User: The target is a rhodanese domain-containing protein from Actinomycetota.

Target sequence: MAVGTNRRTLEELLDAARARIKQLEPAQAFAEAERGAVLIDIRSDFDRERDGIIPGSLHIPRTVLEWRLDPESSWRNPHVGGLDEQILLLCDHGFSSSFAAANLIDLGFARAGDIVGGFAAWQAAGLPTSPSPRYRRQPGEPAGMRPADP

Starting binder: MEDDAYIEELKQLAEEVKAGKGDLEELIDLFSFLIQNGPPSYDAEAIKLVFSVGFLTEEEVSEYKKAKDNGKSYYRWQRRIVLRLYYRYQKKR

Co-folded model of the target and the binder:
């Protein structure tokens, strides 16, 4: 009879995103990083300074992620290879990273995924972390696209 | 240039670590920054310095030599070595 509303709950949206990506437990993500996977930290600078980082990860905030990864973008981060790269996103708790990874699938990164439980779970698993870098430049960021350090 | 200053700082840290006085974590932090953000021309010297304090293996140096001329392999090497060094440091304490 009636076509119902297509309202979906947050849980339904999250389940749909996760059905399109590969989710790895922290230890699995660590093993894949050792095999060459690109770990991308989409957290804010605030979270990174507060809690630390995963060494070797790239920092690309969620707000600019697609601009840094789309192969046709003039803002592209050159440290991310082609569409065949395995990209594993992390956020604080492993929720927003699932939505972001689904967007990367749409951009053509067929191996995009995220880390279950995010940075918090990685840290709880005793895997390597380090303080946020004292030095200003992030890998692959063009000079002058960040606030200059006086 | 500022990158020259970082290489000189890395030399200083390496000498201090060899002498038992240095901060190994600070050495790893600066090395990691230089490898990921500095000009590739500094890589060979940076690698020699960290190798000389015993914190890189001959295999890891060989991996660099194989990777340095291919952009995808080079960036992969950077990420992997940085992760390994902090893992190795964490295991030592």
């Amino acid at each position: 009879m009636a076509v119902g509303t297509n309202r979906r709950t947050l849980e339904e949206l999250l389940d749909a995103a996760r059905a399109r990506i590969k989710q790895l437990e922290p230890a699995q993500a660590f093993a894949e990083a050792e095999r060459g996977a690109v770990l991308i930290d989409i957290r804010s600078d605030f979270d990174r300074e507060r809690d630390g980082i995963i060494p070797g990860s790239l920092h690309i905030p969620r707000t600019v992620l697609e601009w840094r990864l789309d192969p046709e973008s003039s803002w592209r981060n050159p440290h991310v290879g082609g569409l065949d790269e395995q990209i594993l996103l992390l956020c604080d708790h492993g929720f927003s990273s699932s939505f972001a990874a689904a967007n990367l699938i749409d951009l053509g990164f067929a191996r995009a995924g995220d880390i279950v439980g995010g940075f918090a779970a990685w840290q709880a698993a005793g895997l390597p972390t380090s303080p946020s870098p004292r030095y200003r430049r992030q890998p692959g960021e063009p000079a002058g696209m960040r606030p200059a350090d006086p | 240039m500022e990158d020259d200053a970082y290489i000189e700082e890395l030399k200083q840290l390496a000498e201090e670590v060899k002498a038992g006085k240095g901060d190994l974590e600070e050495l790893i932090d600066l090395f990691s920054f230089l490898i990921q953000n500095g000009p590739p021309s500094y890589d060979a010297e940076a690698i020699k310095l960290v190798f000389s304090v015993g914190f890189l293996t001959e295999e890891e140096v060989s991996e660099y030599k194989k990777a340095k001329d291919n952009g995808k392999s080079y960036y992969r090497w950077q990420r992997r070595i940085v992760l390994r060094l902090y893992y190795r440091y964490q295991k030592k304490r």

Nothing here was made or tested; all structures and binding effects are predictions.

What does changing binder glutamine 78 to leucine do?

Model: Predicted affinity falls. Gln78, in the fifth helix, only brushes target His79, and leucine keeps no steady contact. Binder Glu9 gains a salt bridge to target Arg134, but binder Gln90 loses its backbone hydrogen bond to target Thr129, which may contribute.

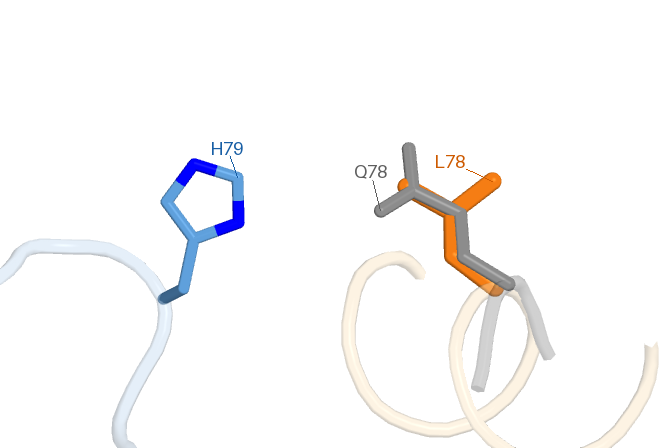
Glutamine 78 to leucine near target His79, with the old side chain gray, the new orange and target residues blue. In every panel, a dashed line is a polar contact in that particular model; the text follows the consensus of the predictions, so the two can differ.

User: What about glutamate 9 to glutamine, tyrosine 86 to leucine and tyrosine 87 to histidine together?

Model: The modelled interaction gets much weaker, with no reliable placement of the binder. Glu9, in the first helix, hardly meets the target. In the fifth, Tyr86 rests on target Pro55 and Ser130, and Tyr87 on target Phe30 and Pro128. Smaller replacements may cover these surfaces poorly, though no substitution is isolated.

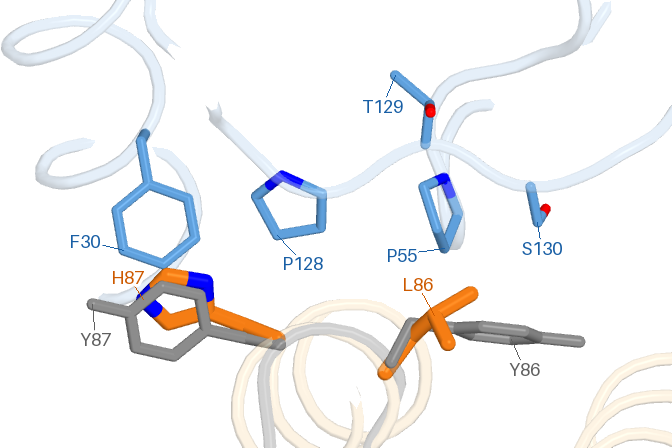
Tyrosine 86 to leucine and tyrosine 87 to histidine, with target Phe30, Pro55, Pro128 and Ser130.

User: And leucine 30 to lysine, lysine 72 to glycine and arginine 80 to tyrosine?

Model: This variant is predicted to bind far worse, and its position is uncertain. Originally, Leu30 touches target Tyr135, Lys72 has no steady partner, and Arg80 lies against target Glu34 and Gly36, hydrogen bonding to the former's backbone. Glycine could loosen the fifth helix, or tyrosine could fit badly.

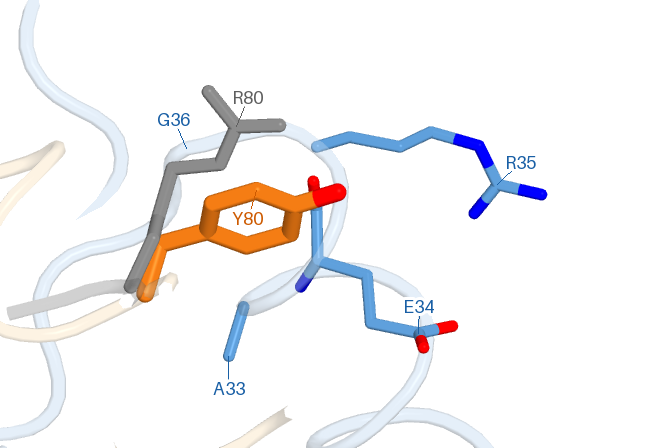
Arginine 80 to tyrosine beside target Glu34 and Gly36.

User: How does leucine 30 to lysine fare alone?

Model: Predicted affinity holds about level. This second-helix position loses its contact with target Tyr135, while binder Arg76 gains a salt bridge to target Glu85. Leucine seems dispensable, so the previous drop probably involves the other substitutions.

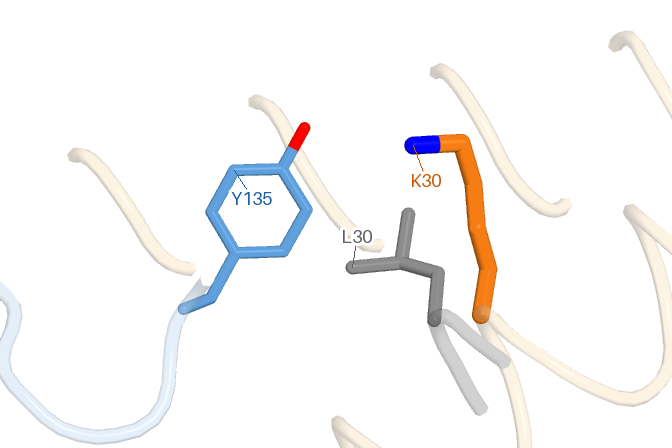
Leucine 30 to lysine near target Tyr135.

User: What happens with arginine 76 to phenylalanine?

Model: Predicted affinity falls sharply. Arg76, in the fifth helix, sits against target Gly36. The ring also reaches target Glu34 and Arg35, but contacts with target Tyr135, Arg137 and Pro139 disappear elsewhere. A rigid, nonpolar group may suit this polar edge poorly.

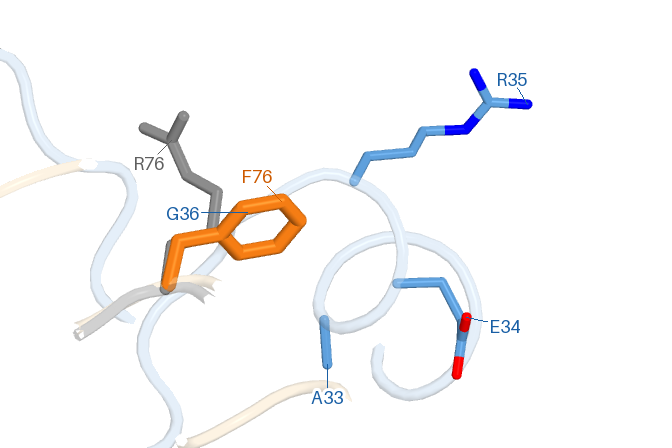
Arginine 76 to phenylalanine beside target Glu34, Arg35 and Gly36.

User: Does glutamate 25 to methionine matter?

Model: The modelled interaction barely changes. Glu25, in the second helix, only grazes target Pro131, and methionine finds no lasting partner, so the position appears peripheral.

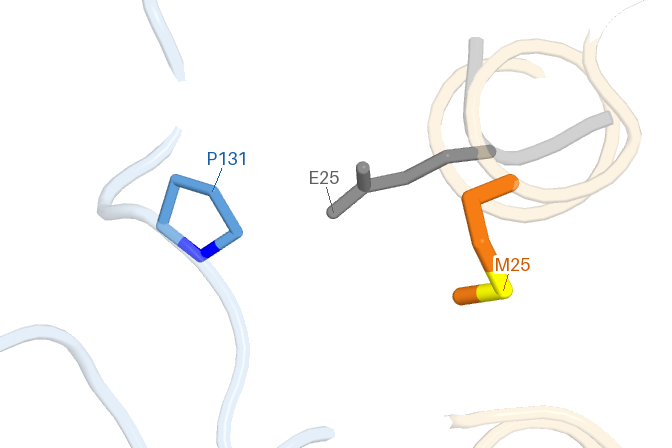
Glutamate 25 to methionine near target Pro131.

User: What about arginine 79 to valine?

Model: The binder is predicted to bind much worse, with no dependable docking position. From the fifth helix, Arg79 lies against target Val38 and Gly56 and hydrogen bonds to the backbones of target Gly36 and His79. Valine has neither that reach nor side-chain hydrogen-bond donors, which probably explains the loss.

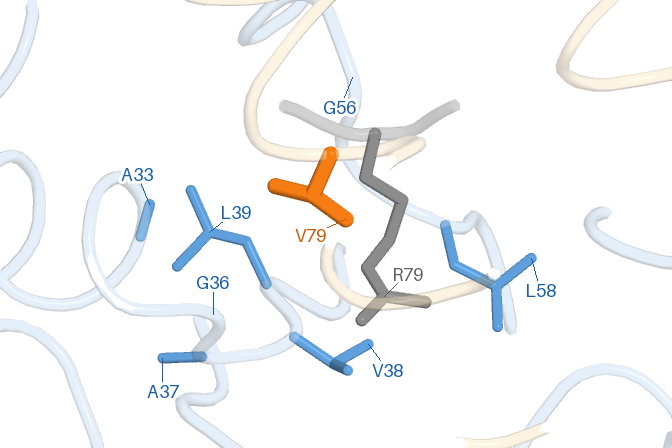
Arginine 79 to valine among target Gly36, Val38 and Gly56.

User: And glutamine 36 to arginine?

Model: Predicted affinity is essentially unchanged. Gln36, in the second helix, touches target Pro139. Arginine instead meets target Gly56 and hydrogen bonds to the backbone of target Ser57, apparently an even trade.

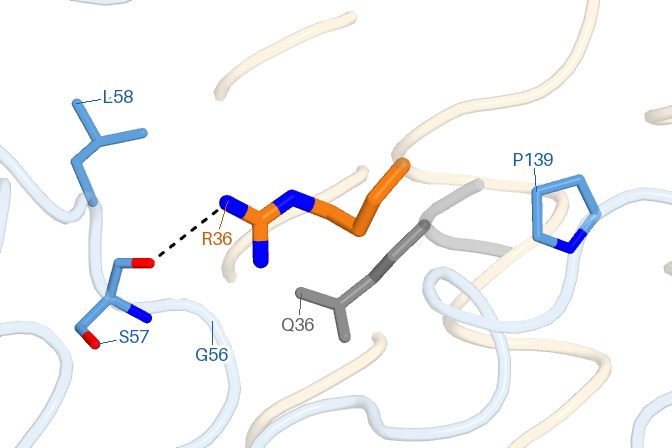
Glutamine 36 to arginine with target Gly56, Ser57 and Pro139.

User: How does arginine 76 to leucine compare with the best design so far?

Model: It is predicted to bind worse. Both side chains touch target Gly36, so contacts don't explain it. Since phenylalanine also loses ground, the position may prefer arginine's charge or flexibility.

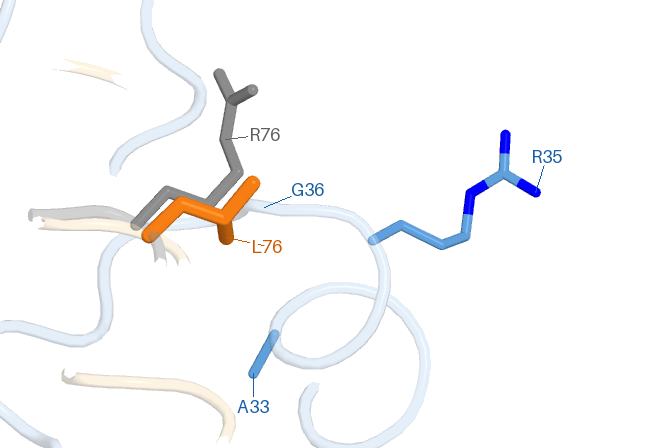
Arginine 76 to leucine beside target Gly36.

User: What if we combine arginine 76 to lysine, arginine 79 to lysine and tyrosine 87 to leucine?

Model: The modelled interaction weakens greatly, leaving no trustworthy arrangement. Lysine keeps the charge near target Gly36 but lacks arginine's broad hydrogen-bonding tip, and leucine removes the ring against target Phe30 and Pro128. Any of these changes could be responsible.

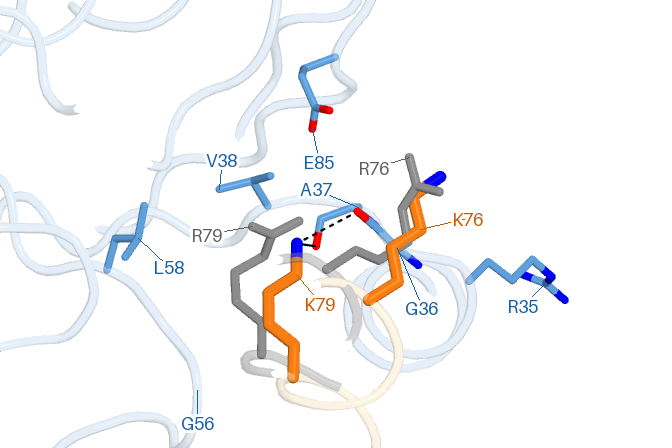
Arginine 76 to lysine and arginine 79 to lysine, with target Gly36, Val38 and Gly56.

User: What does leucine 83 to proline do?

Model: Predicted affinity falls steeply, and the binder has no clear placement. Leu83 nestles among target Phe30, Pro55 and Pro128. Proline probably both underfills this hydrophobic patch and distorts the fifth helix.

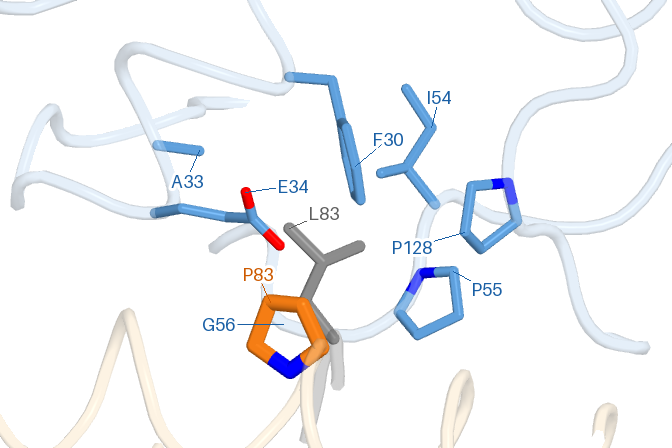
Leucine 83 to proline among target Phe30, Pro55 and Pro128.

User: How about glutamate 9 to aspartate, phenylalanine 33 to methionine and asparagine 37 to leucine?

Model: The variant is predicted to bind about equally well. Asp9 has no steady contact. In the second helix, Met33 keeps phenylalanine's contact with target Tyr135, and Leu37 trades target Arg137 for Tyr135 and Pro139. Binder Tyr6 and Leu30 leave that tyrosine, so gains and losses may cancel.

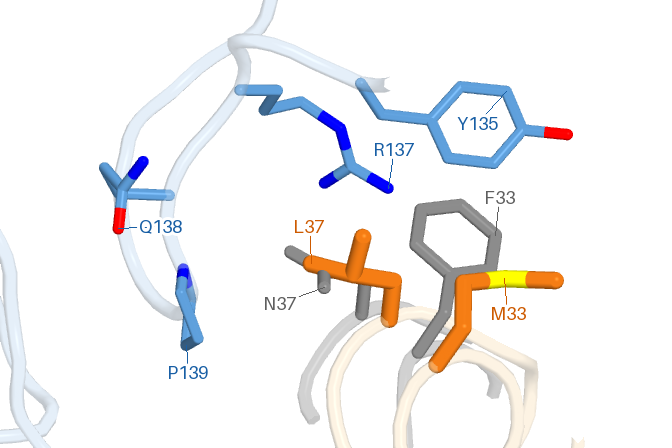
Phenylalanine 33 to methionine and asparagine 37 to leucine, with target Tyr135, Arg137 and Pro139.

User: And glutamine 36 to methionine?

Model: Predicted affinity rises, making this the best design so far. The binder shifts, and the side chain moves from target Pro139 to Gly56. Arginine gets there without benefit, so uncharged methionine may sit better against the exposed backbone. The gain comes despite binder Arg79 and Gln90 losing hydrogen bonds to target His79 and Thr129.

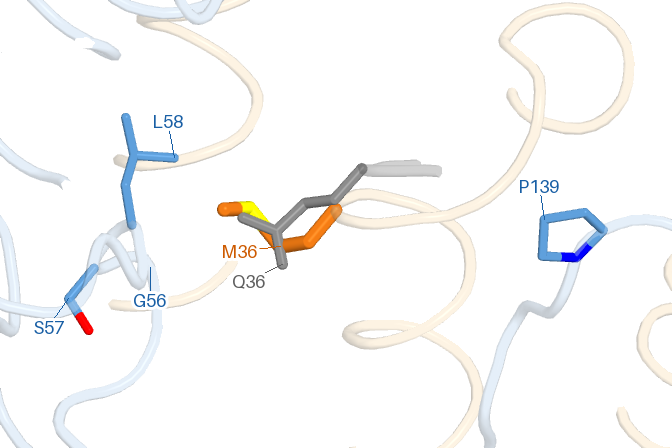
Glutamine 36 to methionine with target Gly56 and Pro139.

User: Keeping Met36, what does glutamate 58 to aspartate do?

Model: The modelled interaction stays much the same. Neither side chain at this fourth-helix position steadily contacts the target, and Glu58 stays.

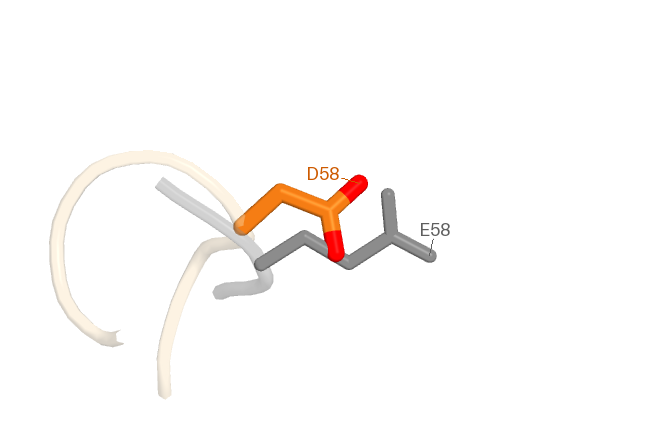
Glutamate 58 to aspartate, with no target residue close enough to draw.

User: What about adding phenylalanine 33 to glutamine, glycine 38 to leucine and arginine 80 to valine to the Met36 design?

Model: The modelled interaction gets stronger, and all three are kept. Gln33 leaves target Tyr135 for Pro133 and a backbone hydrogen bond to Arg134. Leu38, in a loop where glycine hardly reached target Arg137, now leans on that tyrosine. Val80 still touches target Glu34 but loses the hydrogen bond and the Gly36 contact.

As the binder shifts, its Asp29 meets target Pro131, and its Asn37 touches target Tyr135 and hydrogen bonds to the Arg137 backbone. A closer fit along this target loop may explain the gain, but no single substitution can be credited.

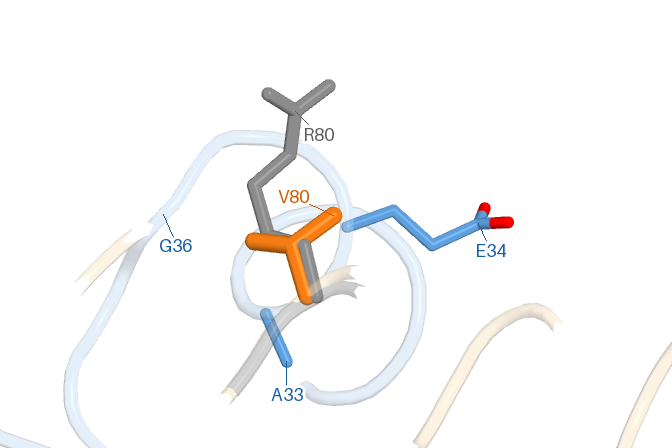
Arginine 80 to valine beside target Ala33, Glu34 and Gly36.

User: Which design is best overall, and what does this target want?

Model: The best carries Gln33, Met36, Leu38 and Val80, and is predicted to bind far better than the start: MEDDAYIEELKQLAEEVKAGKGDLEELIDLFSQLIMNLPPSYDAEAIKLVFSVGFLTEEEVSEYKKAKDNGKSYYRWQRVIVLRLYYRYQKKR

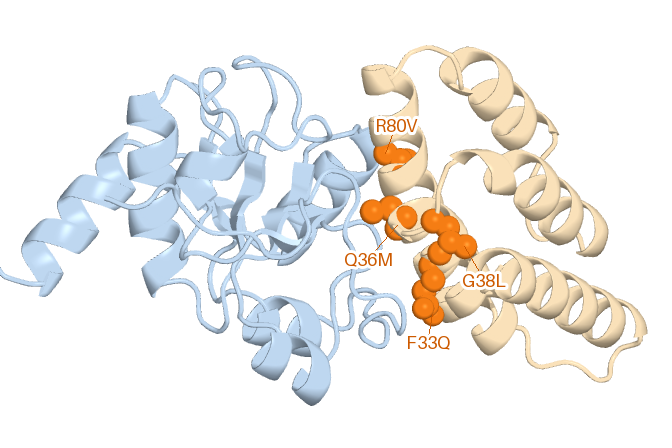
The final complex, target pale blue and binder pale orange, with changed side chains as orange spheres.

The predictions favor an intact fifth helix with hydrophobic Val82, Leu83, Tyr86 and Tyr87 covering the patch around target Phe30, Pro55 and Pro128. Beside them, binder Arg79 supplies reach and a hydrogen bond to the target Gly36 backbone, and arginine is also preferred at binder position 76.

They also favor flexible, nonpolar Met36 against target Gly56. Along the target's Pro131 to Arg137 loop, the best design pairs backbone hydrogen bonds from binder Gln33 and Asn37 with binder Tyr6 and Leu38 against target Tyr135.

In the binder, the predictions argue against proline at 83, valine at 79, phenylalanine or leucine at 76, leucine at 78 and, less certainly, replacing the tyrosines at 86 and 87.